Target, a Tat pathway signal sequence domain protein from Negativicutes: MNRRDFLRNAICMGAGAVLAPLLLADRVEAAWQEPVPFGVPVRETNLSFGPLENRTRTDAIIVHHIGNTNADVSAATVHAWHKANGWSGIGYHFLIRKDGTVERGRPMDTVGAHCYGENSHTVGVNIVGNFEAAWPEKAQLDAAARLLCALSVYYGFAPQKNTIFGHRDFNATACPGCNLYGLLPALIEQAHTFYMAGG

Starting binder, a nanobody: QWQLVESGGGLVQAGGSLRLSCTASGFTLSGYNFGWYRQTAGNEREWVAFINTGGNTLYADSVKGRFTISRDNAKNTVYLQMNSLKPEDTAVYYCAARRVGYRSKVHWGQGTPVTVSS

Here is the predicted structure of the unmutated complex.
Amino acid sequence: MNRRDFLRNAICMGAGAVLAPLLLADRVEAAWQEPVPFGVPVRETNLSFGPLENRTRTDAIIVHHIGNTNADVSAATVHAWHKANGWSGIGYHFLIRKDGTVERGRPMDTVGAHCYGENSHTVGVNIVGNFEAAWPEKAQLDAAARLLCALSVYYGFAPQKNTIFGHRDFNATACPGCNLYGLLPALIEQAHTFYMAGG
Amino acid sequence: QWQLVESGGGLVQAGGSLRLSCTASGFTLSGYNFGWYRQTAGNEREWVAFINTGGNTLYADSVKGRFTISRDNAKNTVYLQMNSLKPEDTAVYYCAARRVGYRSKVHWGQGTPVTVSS
Repeated sequence: MNRRDFLRNAICMGAGAVLAPLLLADRVEAAWQEPVPFGVPVRETNLSFGPLENRTRTDAIIVHHIGNTNADVSAATVHAWHKANGWSGIGYHFLIRKDGTVERGRPMDTVGAHCYGENSHTVGVNIVGNFEAAWPEKAQLDAAARLLCALSVYYGFAPQKNTIFGHRDFNATACPGCNLYGLLPALIEQAHTFYMAGG
Repeated sequence: QWQLVESGGGLVQAGGSLRLSCTASGFTLSGYNFGWYRQTAGNEREWVAFINTGGNTLYADSVKGRFTISRDNAKNTVYLQMNSLKPEDTAVYYCAARRVGYRSKVHWGQGTPVTVSS
């Protein structure tokens, strides 16, 4: 029995009988463990996921775009797309809307589904847009720099060239789009400046 | 068996300083990320400062430049140096420790009250 089958079976068997007290306890504990102790506002999305695995070591962050549209799509929309592909839910951990709002995707300390071969040690950050054809908004870049800094401090590494990557650095893809990829060095430097200043 | 114990709180005049301590017993704090939080009556607990296992820090905007978080792993203790205190810093201050992990539990202290009088 692999871990996914165990978790799925445990959830199904216990949901009706024990779920209410556990859900209340989980909600209270989750609120006190706020996923943004780093001073970055995060819009919680309360998405439901299929089986997820713990990611117990994190040493890099991978930047993505949507790619197939420049529309301002939500984490909930991407979640629906990824579930339709047979995945547990949105594969990115965070998604940055056109106005710079940071939305919660997959729970932060879980294995993502965003970069083949790299999901077990990385956080995935999606900046919403098609950056082969368009440019990221200033609000998105500002939010990204703050988020990259906070994640880097949380996981214990500096934001720099060998810790912040584009998806195309690992896989055969245009993601995160030529325009965003070209801006990546400046984005990393801004995150590093925040890191050195304590946020 | 394990616990976090805050100390160093008290009454202080505006403009003054206090140093809070949070000492772990029953476990080694060096493997944990750490935060200071504060709470006023009728309000949710508010994050103040964060320090990772390697000593890198983040601060809430309201305390940046006035408060400093630090850790002394040999003493199993984390500190919050609070300078230029204001009446709005009056709160119960809590320390919390957590390992990185999806199901990692947050370990909370019981709190130490700080009152800043004008």

The site combined a largely hydrophobic helical surface of the target (Ala150, Val153, Tyr154, Tyr155 and Tyr195) with loops bearing Trp32 to Gly39, Asn54, Asp109 and Thr110. The nanobody met it with CDR2, CDR3, a little of CDR1 and part of its framework. Residues are numbered sequentially along each chain, without an antibody scheme.

Structures and outcomes alike were computed rather than measured, with each mutation's effect inferred from the predicted interface. Each design was compared with its parent, the best design up to that point.

## Design 1: position 58

The first mutation put isoleucine in place of Leu58, a CDR2 residue resting against the target's Phe38, Ala150 and Val153. The bottom line was far poorer predicted binding. No reliable pose emerged, so there were no new contacts to read. Isoleucine branches closer to the backbone than leucine, which suggested that shape mattered here as well as hydrophobicity.

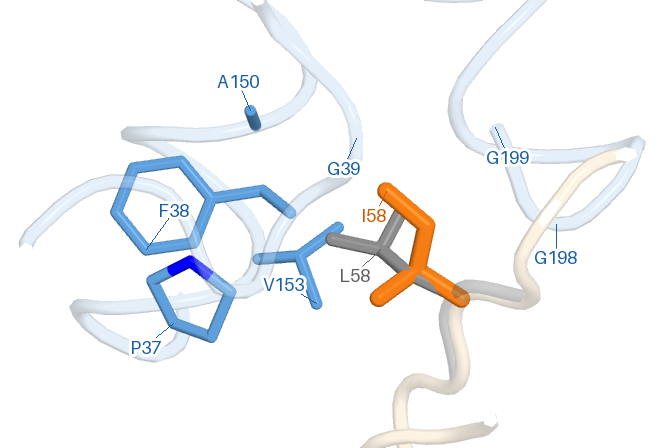
Isoleucine (orange) in place of Leu58 (gray), overlaid on the parent's pose, with target residues including Phe38, Ala150 and Val153 in blue. Each close-up shows one of several predicted models, with close polar atoms joined by dashes; the text counts only contacts that most of the models share.

## Design 2: position 102

Glutamine went in place of Tyr102 in CDR3, whose ring lay against the target's Asn54, Pro107, Asp109 and Thr110. With glutamine introduced, the computed verdict for binding was severe impairment. The nanobody could not be placed with confidence. In this parent, the broad ring probably supplied packing that a slimmer amide could not.

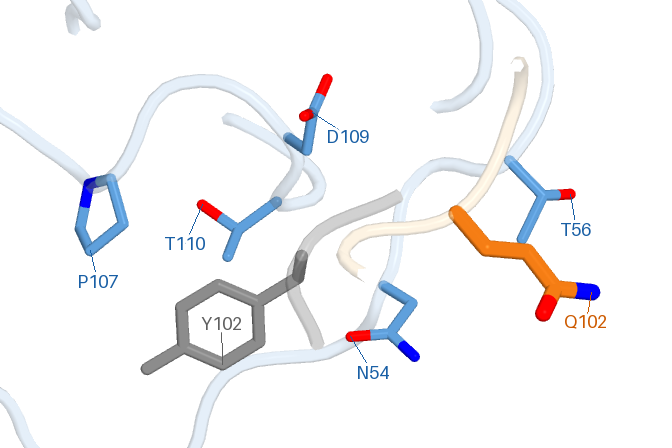
Glutamine in place of Tyr102, overlaid on the parent's pose near target Asn54, Pro107, Asp109 and Thr110.

## Design 3: position 100

This design had aspartate in place of Val100, a CDR3 residue touching the target's Tyr154 and Tyr155. The predicted outcome for engagement of the target was a large loss. The pose became uncertain, plausibly because a carboxylate pressed against two aromatic rings would give up water for little return.

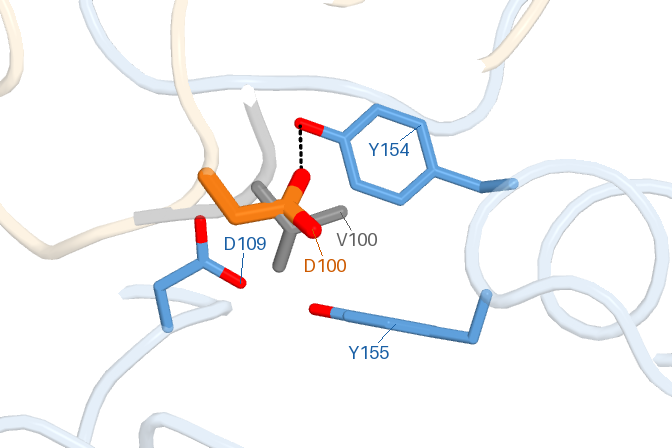
Aspartate in place of Val100, with target Asp109, Tyr154 and Tyr155.

## Design 4: position 52

Tryptophan was tried in place of Asn52, which hydrogen-bonded from CDR2 to the backbone of target Val153. The modelled result came down to much poorer binding. No dependable arrangement of the complex was found. The bulky indole may have crowded the helix while failing to reproduce the amide's bond.

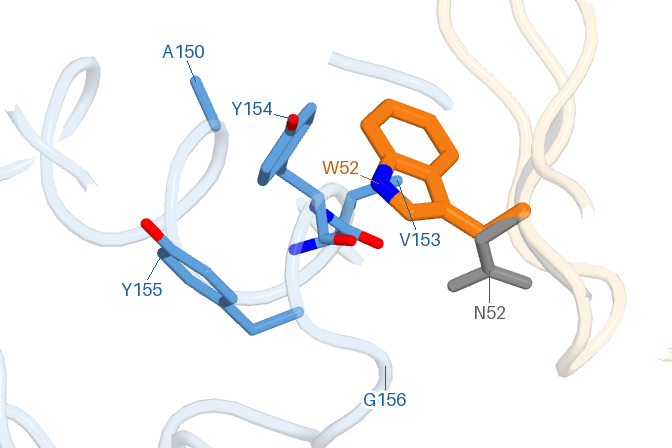
Tryptophan in place of Asn52, overlaid on the parent's pose near target Val153, Tyr154 and Gly156.

## Design 5: position 52

Serine in place of Asn52 set a small polar group where the amide had bonded to the target's Val153 backbone. Once serine was in, binding was predicted to be badly impaired, again without a trustworthy pose. Since both a larger and a smaller residue fared poorly, asparagine's particular reach and bonding geometry probably mattered.

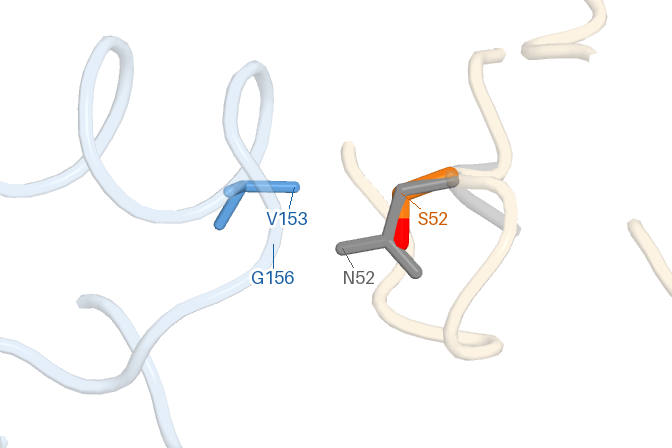
Serine in place of Asn52, overlaid on the parent's pose near target Val153 and Gly156.

## Design 6: position 56

Glutamine went in place of Asn56, a CDR2 residue that touched and hydrogen-bonded to target Tyr195. The outcome for predicted engagement was a large improvement, and this design became the parent. In a shifted pose, Gln56 lay against both Val153 and Tyr195 of the target and bonded to the Tyr195 backbone. Its extra methylene apparently let it bridge the two helical residues.

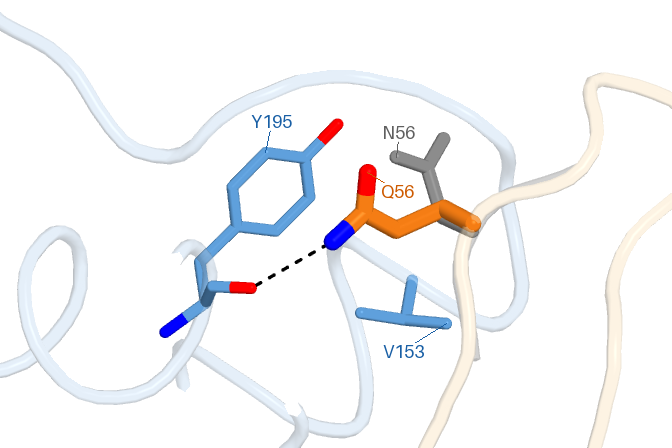
Glutamine in place of Asn56, with target Val153 and Tyr195.

## Design 7: position 50

The mutation was isoleucine in place of Phe50, whose ring in CDR2 sat among the target's Phe38, Val153 and Tyr154. In sum, computed binding was far poorer. The complex had no well-defined pose. A smaller, branched side chain probably could not replace a flat ring among these aromatic neighbors.

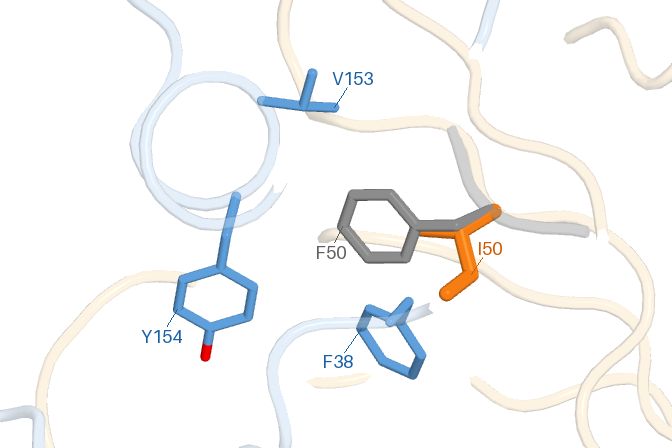
Isoleucine in place of Phe50, overlaid on the parent's pose near target Phe38, Val153 and Tyr154.

## Design 8: position 100

Leucine in place of Val100 lengthened the side chain facing target Tyr154 and Tyr155. With leucine present, the predicted verdict for binding was essentially no change, and the parent stayed. Leu100 touched the same two tyrosines. Set beside the aspartate result, this suggested that nonpolar character counted for more here than exact size.

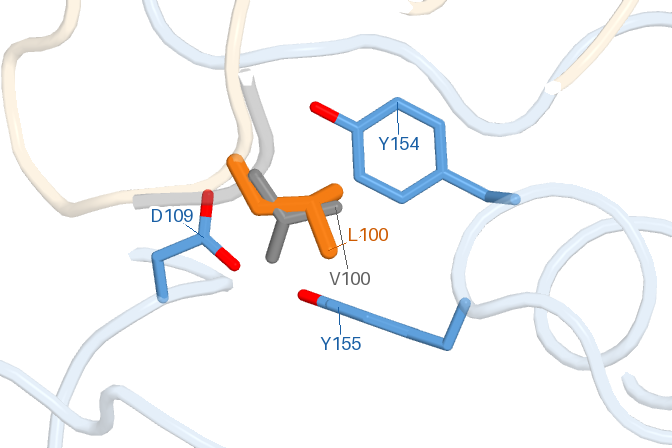
Leucine in place of Val100, with target Asp109, Tyr154 and Tyr155.

## Design 9: position 98

Isoleucine was put in place of Arg98 in CDR3. The arginine had hydrogen-bonded to the target backbone at Trp32 and Gln33 and leaned on Trp32 and Pro35. The effect on modelled engagement was an improvement, and the mutation was carried forward.

The pose moved, and Ile98 met target Phe38 and Tyr154, while the binder's Tyr102 lost its contacts with target Pro107, Asp109 and Thr110. A compact hydrocarbon against two rings may have been worth more than a flexible arginine's bonds to a loop.

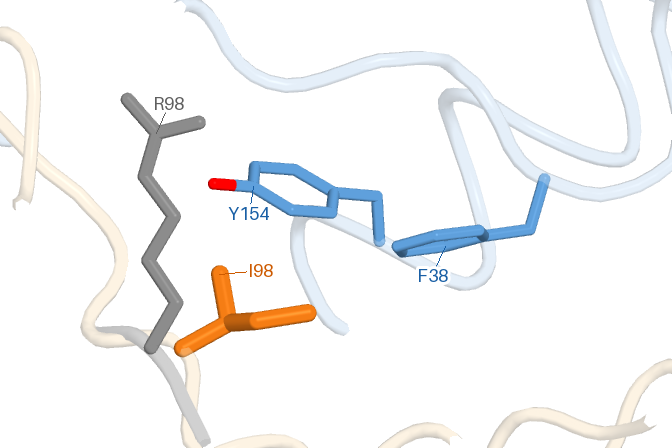
Isoleucine in place of Arg98, with the earlier binder overlaid on the new pose near target Phe38 and Tyr154.

## Design 10: position 101

Asparagine went in place of Gly101, a CDR3 residue whose backbone hydrogen-bonded to target Asp109. The bottom line was that predicted binding was about the same, so glycine stayed. In an altered pose, Asn101 kept the backbone bond, touched target Thr56, Arg57 and Tyr155, and bonded to Thr58. The binder's Trp108 also reached target Glu29 and Trp32. The contacts did not explain why these additions brought no gain.

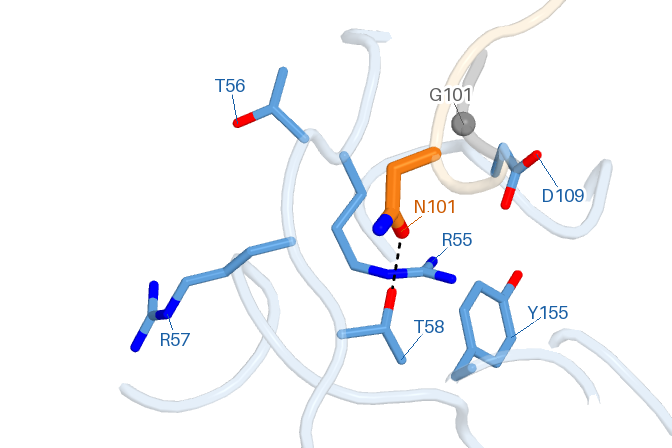
Asparagine in place of Gly101, with target Thr56, Arg57, Thr58, Asp109 and Tyr155.

## Design 11: position 102

Glutamine in place of Tyr102 was tried again, now in a parent whose tyrosine touched only target Asn54. With glutamine introduced here, the computed verdict for binding was improvement, and the design became the parent. Gln102 merely grazed target Asp109, and the binder's framework Tyr37 moved from target Phe38 to Val36.

The same mutation had been very damaging in design 2. The ring had since lost most of its packing, which probably made it dispensable, although the contacts left the gain itself unexplained. A result obtained in one pose did not carry over to another.

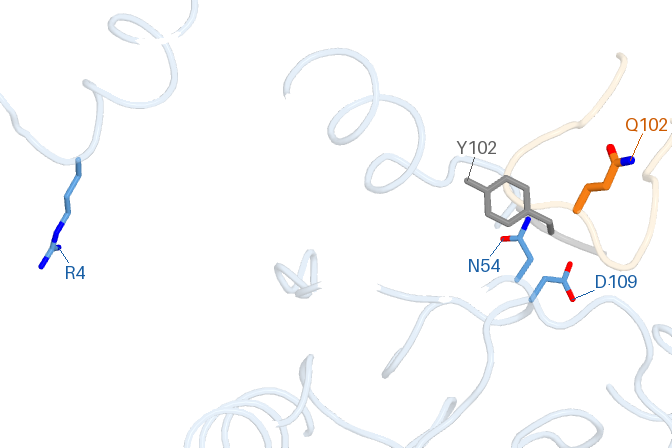
Glutamine in place of Tyr102, with target Arg4, Asn54 and Asp109.

## Design 12: position 58

Glycine in place of Leu58 removed the side chain covering target Ala150 and Val153. The expected outcome for engagement was a heavy loss, and no credible pose remained. Together with the isoleucine result, this implied that the patch needed filling by a side chain of suitable shape.

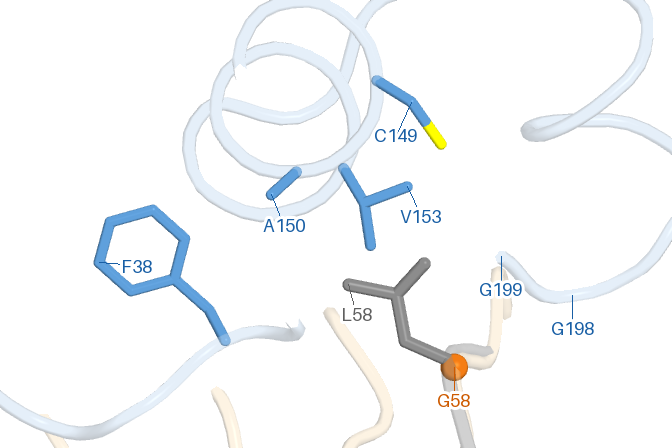
Glycine in place of Leu58, overlaid on the parent's pose near target Phe38, Ala150 and Val153.

## Design 13: position 56

Tryptophan went in place of Gln56, which spanned target Val153 and Tyr195 and bonded to the latter's backbone. The upshot was far poorer predicted binding. The nanobody shifted, with Trp56 lying against target Tyr195 and Met196. The Val153 contact and the hydrogen bond were both gone, and the rigid ring's new packing apparently did not compensate.

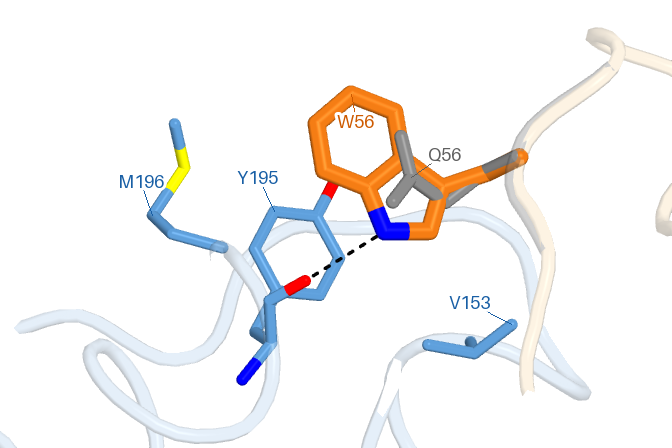
Tryptophan in place of Gln56, with the parent overlaid on the new pose near target Val153, Tyr195 and Met196.

## Design 14: position 104

This design carried leucine in place of Ser104, a CDR3 residue that only brushed target Ala31 and Gln33. When leucine was introduced, the modelled verdict for binding was impairment. Leu104 settled against target Gln33 in a changed pose, where the binder's Ile98 gained contact with target Phe38 but its Tyr37 left target Val36. Making room for the larger side chain may have disturbed the fit elsewhere.

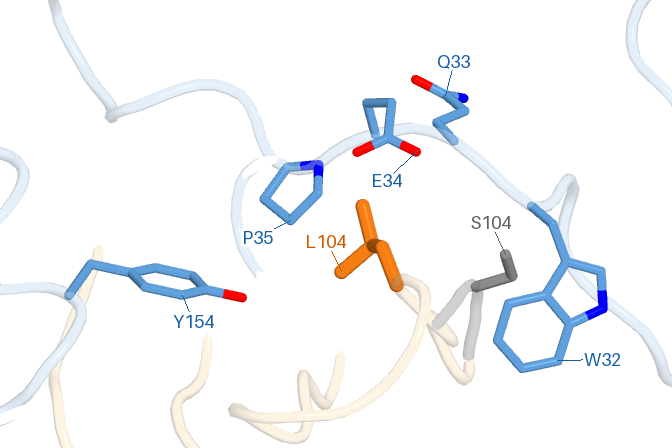
Leucine in place of Ser104, with the parent overlaid on the new pose near target Trp32, Gln33, Glu34 and Pro35.

## Design 15: position 105

Aspartate in place of Lys105 reversed the charge of a CDR3 residue with no persistent target contact. The outcome for predicted engagement was no appreciable change, and lysine was retained. Asp105 found no lasting partner either, which probably explained the tolerance.

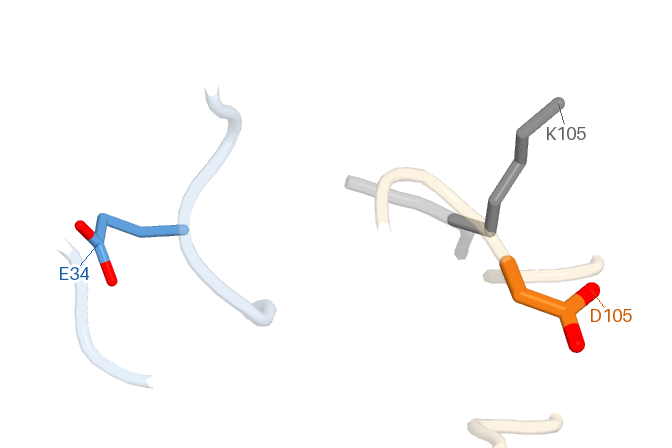
Aspartate in place of Lys105, with target Glu34.

## Design 16: position 56

Arginine was tried in place of Gln56, the bridge between target Val153 and Tyr195. On balance, computed binding was about unchanged, and the parent stood. Arg56 reproduced both contacts and the bond to the Tyr195 backbone. The position seemed to suit a long, flexible side chain with a polar end, asparagine being too short and tryptophan too bulky and stiff.

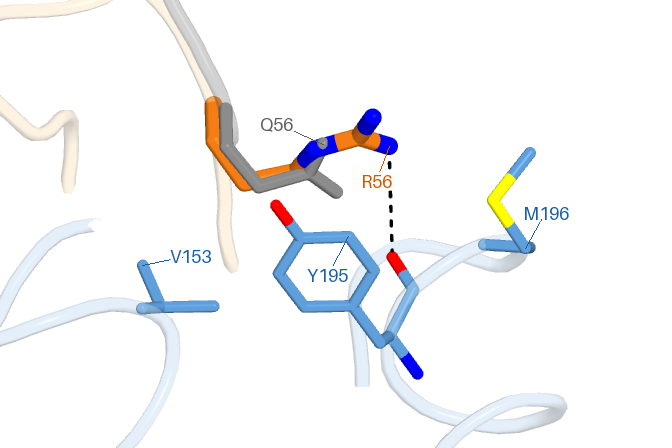
Arginine in place of Gln56, with target Val153, Tyr195 and Met196.

## Design 17: position 103

Aspartate went in place of Arg103, which reached from CDR3 to target Trp32 and Thr110. With this mutation made, binding was predicted to be impaired. The pose shifted, and Asp103 held no consistent contact with the target. Aspartate probably lacked the reach, and a negative charge generally suits a tryptophan ring less well than a positive one.

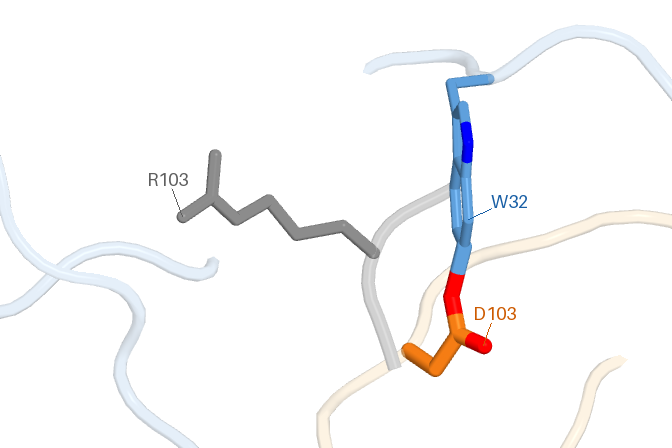
Aspartate in place of Arg103, with the parent overlaid on the new pose near target Trp32.

## The best design and its lessons

Design 11 was the best overall, with glutamine in place of Asn56, isoleucine in place of Arg98 and glutamine in place of Tyr102. Its interface was modelled with confidence, and its predicted binding was far better than that of the starting nanobody.

Its sequence: QWQLVESGGGLVQAGGSLRLSCTASGFTLSGYNFGWYRQTAGNEREWVAFINTGGQTLYADSVKGRFTISRDNAKNTVYLQMNSLKPEDTAVYYCAAIRVGQRSKVHWGQGTPVTVSS

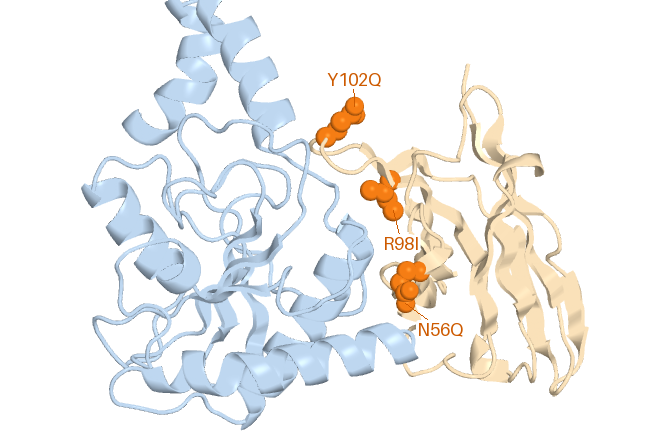
The whole final complex, with the target in pale blue, the binder in pale orange and the side chains that differ from the start as orange spheres.

The predictions favored a binder that covered the target's helical patch around Val153 and Tyr154 with closely fitting side chains. In CDR2, that meant an aromatic ring at 50, asparagine at 52 for the bond to the target backbone, leucine at 58, and a long, flexible hydrogen-bonding residue at 56, either glutamine or arginine, to reach target Tyr195. In CDR3, they favored isoleucine at 98 and valine or leucine at 100 against the target's tyrosines, with arginine at 103 beside target Trp32. The binder's Asn33, Tyr37, Trp47, Tyr59, Lys64 and Val106 also made contacts but were never varied.

Binder positions 101 and 105 tolerated the one mutation each received, while glutamine at 102 was preferred only after the tyrosine there had lost most of its packing. The predictions disfavored reshaping or shrinking the hydrophobic residues at 50 and 58, resizing Asn52, placing tryptophan at 56 or leucine at 104, and setting aspartate against the target's aromatic rings from position 100 or 103.